# Fitting a minibinder to a Thermoprotei HEPN domain

How can a helical binder cover aromatic and aliphatic side chains while also accommodating the amides and positive charges among them? That is the problem posed by this site on a HEPN domain-containing protein from Thermoprotei. All structures and binding outcomes here are computed from models of the complex, not measured.

Target sequence: MAEYLKENAIDFFNNAKDNLSKGKYNLAMFSLEQALQLSLKYTLYQLTGTFEKTHDVKRLMKQVIEITKNKELERIMNEQNVLLDLIEQSYITARYLPYKYEENTVEKALKVVEEILHVLGII

Starting binder, 90 residues: MSQFEFELRVEMHVFELMMQVMELFDDGEISPEVLRELFQKLEEIEDNSDNLEKTKEAVQSFLDYLEENGVEPSEEMETIIDRLQELINQ

Predicted complex (target, then binder):
């Protein structure tokens, strides 16, 4: 079960790279949000045996930070707060008023998600 | 299959369907209103995944919406829908 979370997080991350290369920026952002969310849920499951059913990526990340005291995750949260908000909001923008993300924004989001996944040991 | 694993697999199929619905929107096949309604239906499936009967009802509501509004699922969507139906019926 836990490996299912990790495998799908990696699949969504790879899908995001593929969508970015094809110019599908909104799909790339949505896929990055899913990759990050599943990676955090996997990490919480490994740490505690469970996780909260939520789409709130920043809430999940705060939970990991509180348990692990990980300084790199804390730094990323503080430095990339706006970009993490954009990643989290990609789920909402698809529902109400689709925002068209630009390539540069998606490239930055991909790098931040990649850094988080490396710190979590997913990739 | 444990209840926790069932809920996780439902969540994963819902996410896969959300990706496919977004692709339909990006290709111009559905309106912003249809996109919004489909996402709401998919969230209902996930939100009710702790109750099998409510999950089945939410899946049926999603499928009914597709048919009633002339939304033609892609081959990939059909595959994911089949997997979700197998999950909730087994």
């Amino acid at each position: 079960m836990a490996e299912y979370l990790k495998e799908n997080a990696i699949d969504f991350f790879n899908n995001a790279k593929d969508n970015l290369s094809k110019g599908k920026y909104n799909l790339a952002m949505f896929s990055l949000e899913q990759a990050l969310q599943l990676s955090l849920k996997y990490t919480l499951y490994q740490l505690t045996g469970t996780f909260e059913k939520t789409h709130d990526v920043k809430r999940l990340m705060k939970q990991v930070i509180e348990i692990t005291k990980n300084k790199e995750l804390e730094r990323i949260m503080n430095e990339q707060n706006v970009l993490l908000d954009l990643i989290e909001q990609s789920y909402i923008t698809a529902r109400y008023l689709p925002y068209k993300y630009e390539e540069n924004t998606v490239e930055k989001a991909l790098k931040v998600v990649e850094e988080i996944l490396h710190v979590l040991g997913i990739i | 299959m444990s209840q926790f694993e069932f809920e996780l697999r439902v969540e994963m199929h819902v996410f896969e369907l959300m990706m496919q619905v977004m692709e339909l929107f990006d290709d111009g096949e559905i309106s912003p209103e249809v996109l919004r309604e489909l996402f709401q239906k998919l969230e209902e499936i996930e939100d009710n995944s702790d109750n099998l009967e409510k999950t089945k009802e939410a899946v049926q509501s999603f499928l009914d919406y597709l048919e009633e509004n002339g939304v033609e699922p892609s081959e990939e969507m059909e595959t994911i829908i089949d997997r979700l139906q197998e999950l909730i019926n087994q």

Substitutions are always in the binder. Each mutant is made from and compared with the reference, the best design so far.

Mutant 1. Phe15, in binder helix 1, touches target Gln34 and His55. Would Phe15Leu compromise the binder's hold? Result: Unlikely; the predicted hold stays about the same. Leucine keeps Gln34 and loses His55, suggesting that the ring's extra reach is dispensable. The starting design remains the reference.

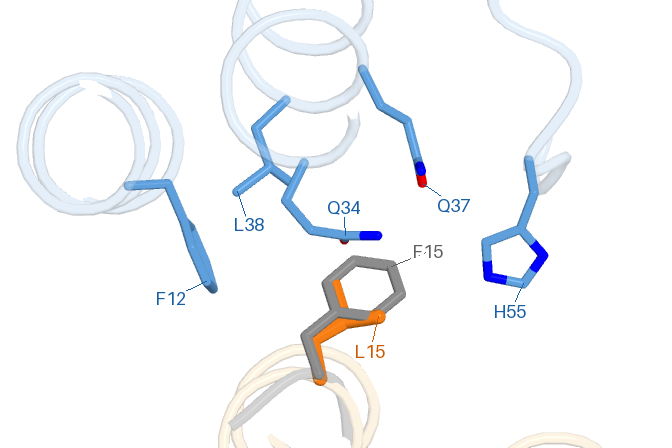
Phe15Leu, with the old side chain gray, the new one orange, and target residues, including Gln34 and His55, blue. Dashes in these pictures mark polar contacts in a single prediction; the text counts only contacts that most of the models share.

Mutant 2. Met12, in helix 1, meets target Tyr4, Asn8, Phe12 and Leu38. Claim: Met12Val and the reference bind about equally. True or false? Result: False; the mutant is predicted to bind far better and becomes the reference. Valine keeps only Tyr4 and Asn8, while binder Phe15 gains target Leu38. A shorter side chain may let the helix settle more comfortably.

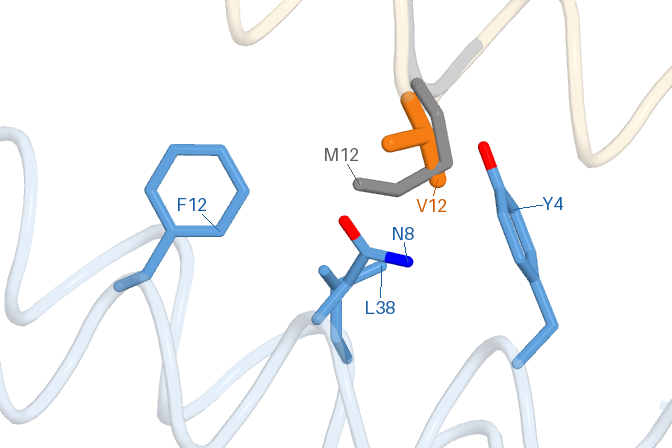
Met12Val beside target Tyr4, Asn8, Phe12 and Leu38.

Mutant 3. Val12 rests against target Tyr4 and Asn8. Does Val12Leu gain or lose affinity? Result: It loses a great deal of predicted affinity, so valine stays. Leucine keeps both contacts and adds target Leu38, but like methionine it is probably too bulky here.

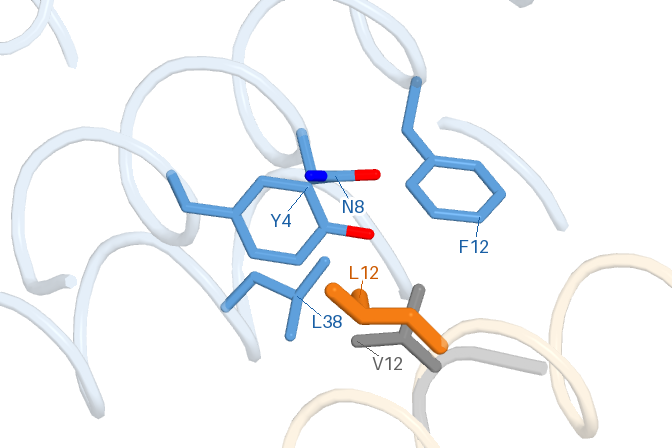
Val12Leu beside target Tyr4, Asn8, Phe12 and Leu38.

Mutant 4. Met19 in helix 1 touches target Leu27, Phe30 and Ser31, and Glu43 in helix 2 forms a salt bridge with target Arg95. Would Met19Leu + Glu43Asp compromise the hold? Result: Unlikely; the modelled hold tightens, and both substitutions are carried forward. Leu19 trades Ser31 for target Phe12, Asp43 keeps the bridge, and binder Glu23 pairs with target Lys24. Either substitution could be responsible.

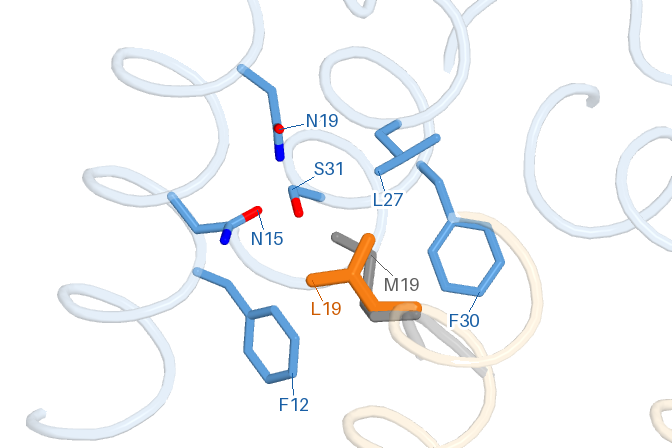
Met19Leu near target Phe12, Leu27, Phe30 and Ser31.

Mutant 5. Early in helix 1, Glu5 touches target Met1, and Leu8 touches target Met1 and Leu5. Claim: Glu5Lys + Leu8Pro binds about as well as the reference. True or false? Result: False; predicted binding is worse, and the pair is dropped. Lys5 has no stable partner, and Pro8 keeps only Met1. Proline may distort the helix, though the charge reversal could also contribute.

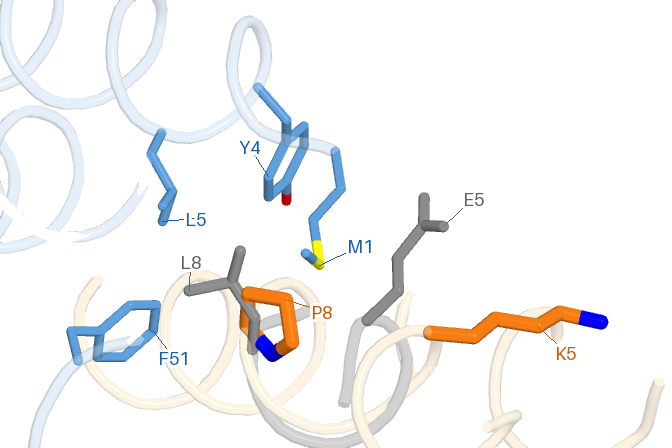
Glu5Lys + Leu8Pro near target Met1, Tyr4, Leu5 and Phe51.

Mutant 6. In helix 1, Arg9 lies against target Tyr4, and Met18 against target Phe30 and Tyr91. Does Arg9Val + Met18Trp gain or lose affinity? Result: Computed affinity falls sharply, and the reference stands. Val9 touches target Met1 instead, Trp18 keeps only Tyr91, and binder Glu7 loses its salt bridge to target Lys53. The bulky indole, the loss of arginine, or both may shift the helix.

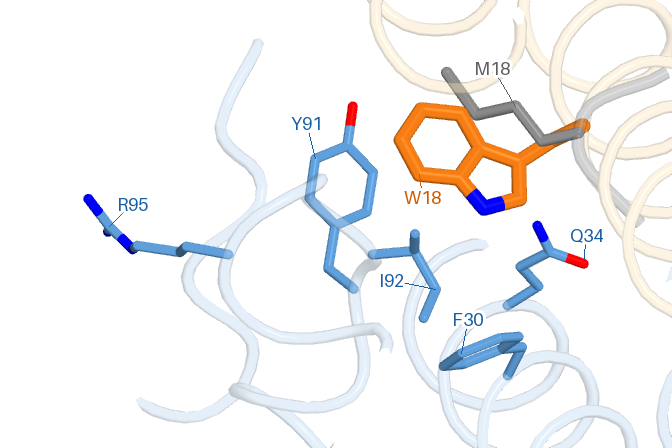
Met18Trp near target Phe30, Gln34 and Tyr91.

Mutant 7. Phe15 now contacts target Phe12, Gln34, Gln37, Leu38, His55 and Tyr91. Would Phe15Ala compromise the hold? Result: Unlikely; the hold is predicted to tighten, making this the reference. Alanine touches only Gln34, and binder Glu11 reaches target His55. The ring may have crowded this partly polar patch, with leucine, tried in the starting design, still too large to bring relief.

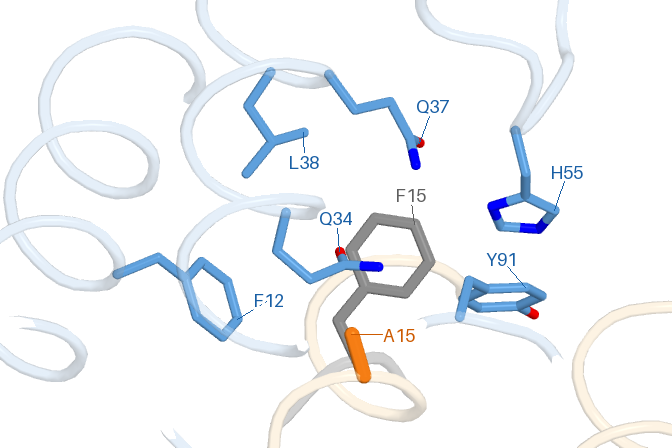
Phe15Ala among target Phe12, Gln34, Gln37, Leu38, His55 and Tyr91.

Mutant 8. Met22, in helix 1, nestles among target Asn26, Leu27, Phe30 and Ala94. Claim: Met22Glu leaves binding about equal. True or false? Result: False; modelled binding is far worse, so methionine stays. Glutamate retains only Leu27, probably because burying a charge in this largely nonpolar pocket is costly.

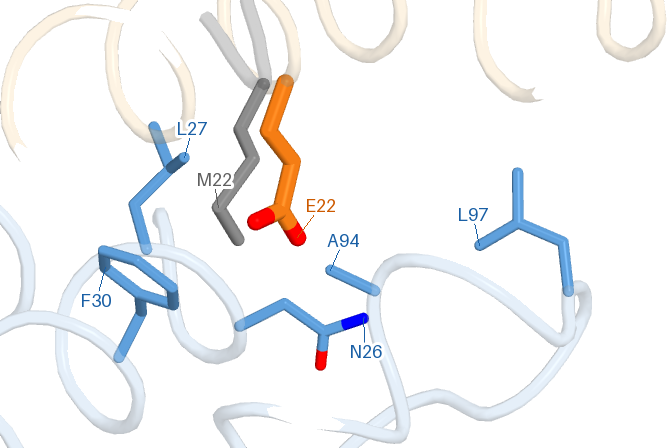
Met22Glu among target Asn26, Leu27, Phe30 and Ala94.

Mutant 9. Pro32, in helix 2, only grazes target Leu97. Does Pro32Glu gain or lose affinity? Result: Neither; predicted affinity is about the same, and proline stays. Glutamate makes fuller contact with Leu97, but this peripheral position seems to contribute little.

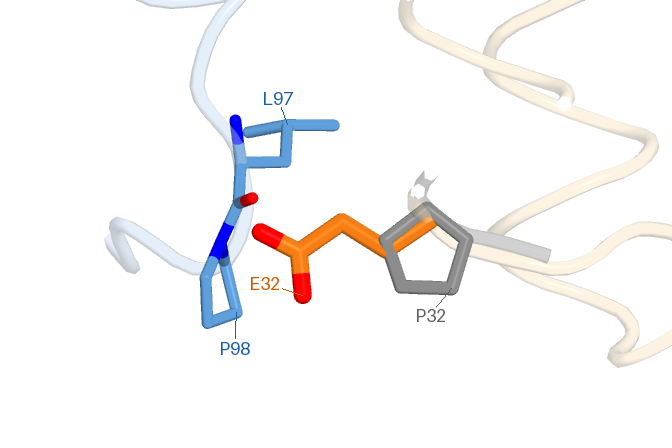
Pro32Glu beside target Leu97 and Pro98.

Mutant 10. His13, in helix 1, brushes target Tyr4, while Met22 contacts target Asn26, Leu27, Phe30 and Ala94. Would His13Phe + Met22Phe compromise the hold? Result: Yes; the predicted hold is much weaker, and neither is kept. Both rings retain the old partners, but contacts lapse elsewhere, including binder Val12 with target Leu38. A rigid ring at 22 may displace the helix, although its effect is not isolated.

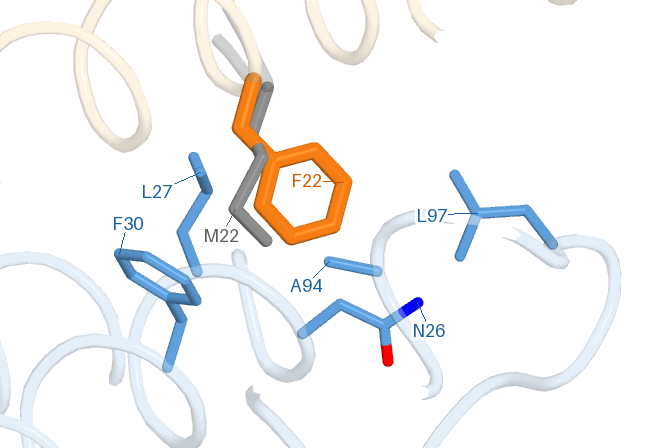
Met22Phe among target Asn26, Leu27, Phe30 and Ala94.

Mutant 11. Glu23, in helix 1, forms a salt bridge with target Lys24 and touches target Leu27. Claim: Glu23Asp and the reference bind about equally. True or false? Result: True, as modelled, so the reference stands. Aspartate preserves both interactions, suggesting that the shorter acid reaches far enough.

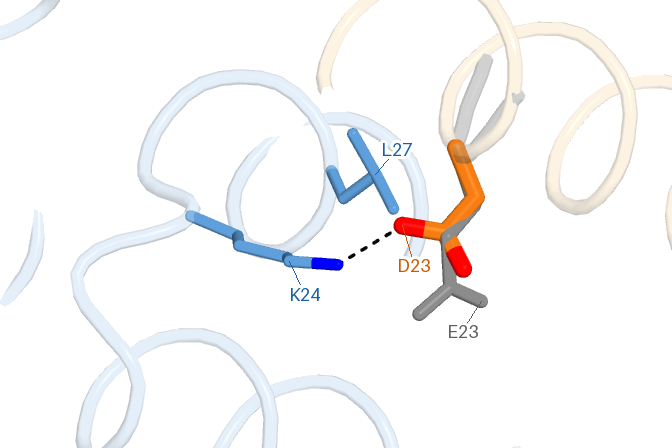
Glu23Asp beside target Lys24 and Leu27.

Mutant 12. Glu23Trp removes the charge facing target Lys24 and Leu27. Does it gain or lose affinity? Result: Neither; computed affinity is essentially unchanged, and glutamate stays. Tryptophan lies against both residues. Either the exposed salt bridge is worth little, or nonpolar contact compensates for it.

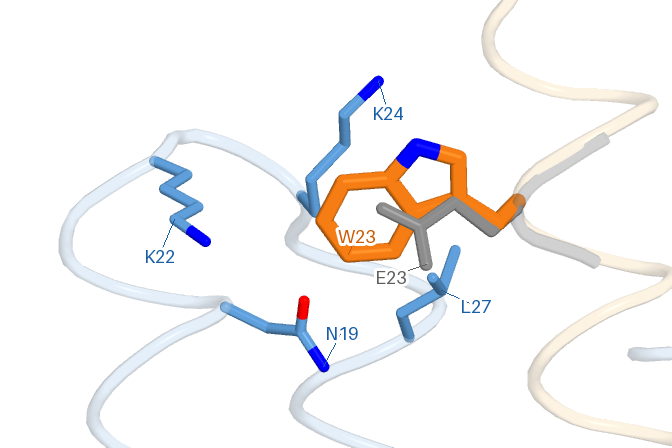
Glu23Trp near target Asn19, Lys22, Lys24 and Leu27.

Mutant 13. His13 has only glancing contact with target Tyr4. Would His13Met compromise the hold? Result: Unlikely; the expected hold is similar, and histidine stays. Methionine scarcely reaches Tyr4 either, so this position probably lies outside the working interface.

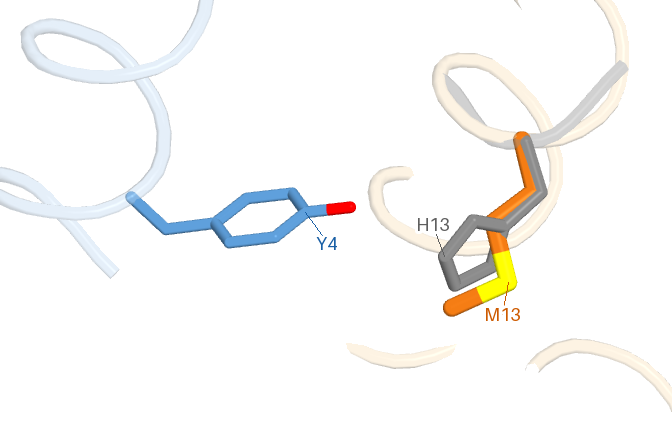
His13Met near target Tyr4.

Mutant 14. Met22 sits against target Asn26, Leu27, Phe30 and Ala94. Claim: Met22Trp binds about as well as the reference. True or false? Result: False; it is predicted to bind worse and is set aside. Tryptophan keeps those neighbours, but binder Leu8 loses target Tyr4 and binder Phe25 loses target Pro98. The pocket seems to suit a slender, flexible chain better than a ring.

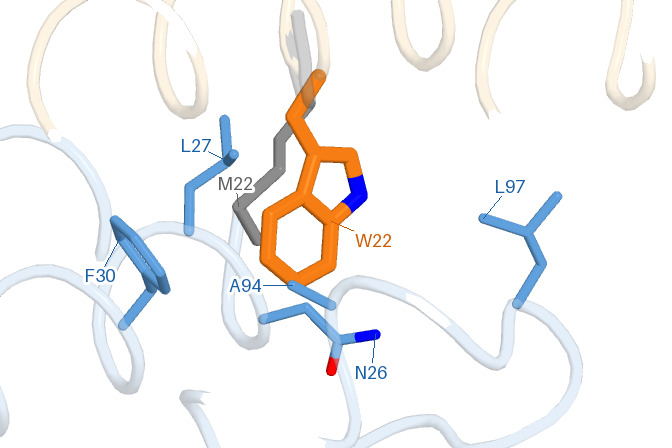
Met22Trp among target Asn26, Leu27, Phe30 and Ala94.

Mutant 15. Ala15 touches only target Gln34, and Met22 occupies the pocket beside target Phe30. Does Ala15Tyr + Met22Phe gain or lose affinity? Result: Predicted affinity drops steeply, and the reference stands. Tyr15 hydrogen-bonds to target Gln37, Lys41 and His55, and Phe22 adds target Pro98, yet binder Glu11, Val12 and Leu19 all lose contacts. Crowding by either ring may outweigh the new interactions.

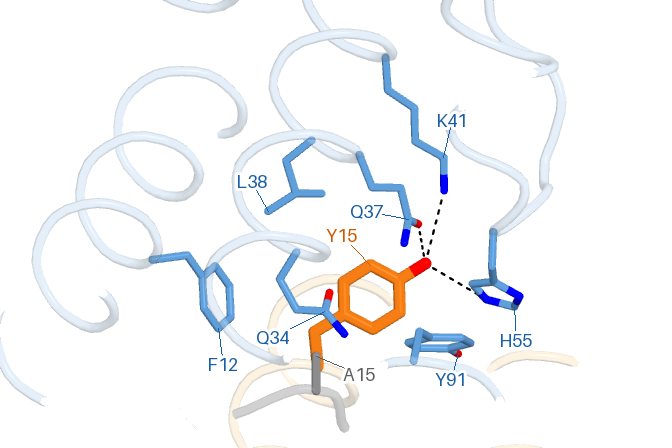
Ala15Tyr near target Gln34, Gln37, Lys41 and His55.

Mutant 16. At opposite ends of helix 1, Leu8 touches target Met1, Tyr4, Leu5 and Phe51, and Phe25 touches target Pro98. Would Leu8Val + Phe25Tyr compromise the hold? Result: Unlikely; the modelled hold is comparable, and neither is adopted. Val8 keeps Met1 and Phe51, while Tyr25 moves to target Leu97. Both positions may be tolerant, or their effects may cancel.

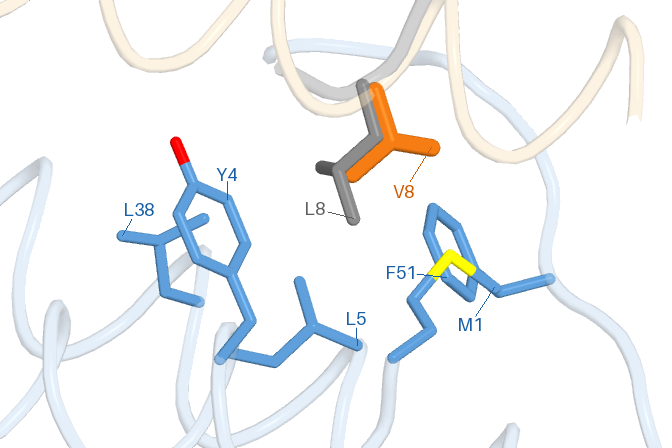
Leu8Val near target Met1, Tyr4, Leu5 and Phe51.

Mutant 17. Asp27, at the end of helix 1, forms a salt bridge with target Lys24. Claim: Asp27Thr leaves binding about equal. True or false? Result: True, by prediction, and aspartate stays. Threonine makes no lasting target contact, but binder Glu23 lies more closely against Lys24 and may compensate.

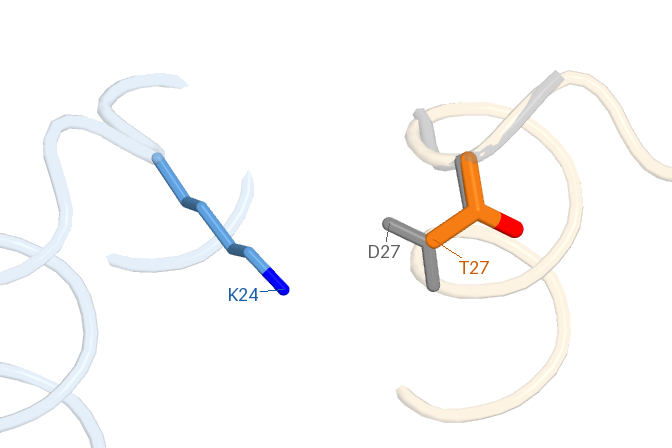
Asp27Thr near target Lys24.

Mutant 18. Leu19 now touches target Leu27 and Phe30. Does the reversion Leu19Met gain or lose affinity? Result: Neither; predicted affinity holds about level, and leucine stays. Methionine adds target Phe12 and Ser31 without evident benefit. This hints that Glu43Asp helped mutant 4, although position 15 has changed since then.

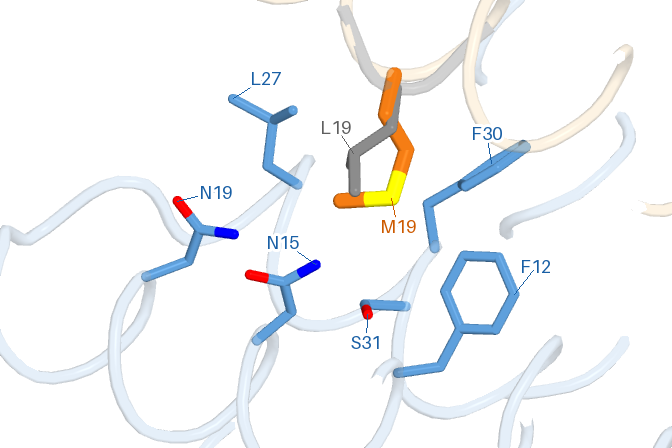
Leu19Met near target Phe12, Leu27, Phe30 and Ser31.

The best design overall is mutant 7, which carries Met12Val + Phe15Ala + Met19Leu + Glu43Asp and is predicted to bind far better than the start.

Its sequence: MSQFEFELRVEVHVAELMLQVMELFDDGEISPEVLRELFQKLDEIEDNSDNLEKTKEAVQSFLDYLEENGVEPSEEMETIIDRLQELINQ

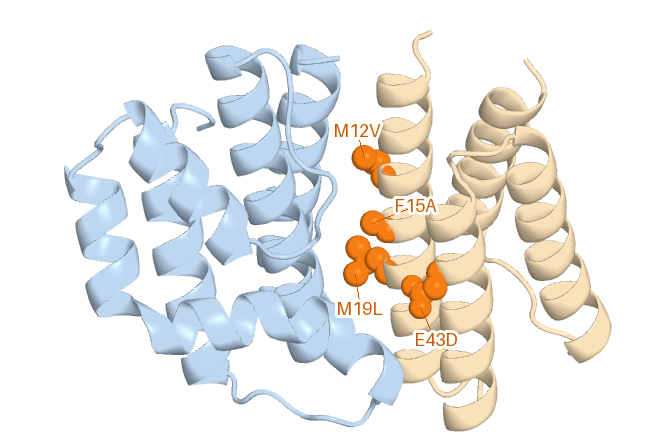
The final complex, with the target pale blue, the binder pale orange, and side chains that differ from the start as orange spheres.

The predictions favor an interface carried by a nonpolar stripe along binder helix 1, at positions 4, 8, 12, 15, 18, 19 and 22. They prefer small side chains in its middle: valine at 12, facing target Tyr4 and Asn8, and alanine at 15, facing target Gln34. Around target Leu27 and Phe30, position 19 accepts leucine or methionine, while 22 does best with methionine. Binder acids at 7, 11 and 43 pair with target Lys53, Lys41 and Arg95 respectively, though none is varied alone. Binder positions 13, 23, 27 and 32 tolerate the single substitutions tried.

The predictions disfavor longer chains at 12 and an acid or bulky ring at 22. Proline at 8, tyrosine at 15 and tryptophan at 18 are suspect too, but appear only in double mutants. On this target, the models reward side chains that fit over those that merely touch more residues.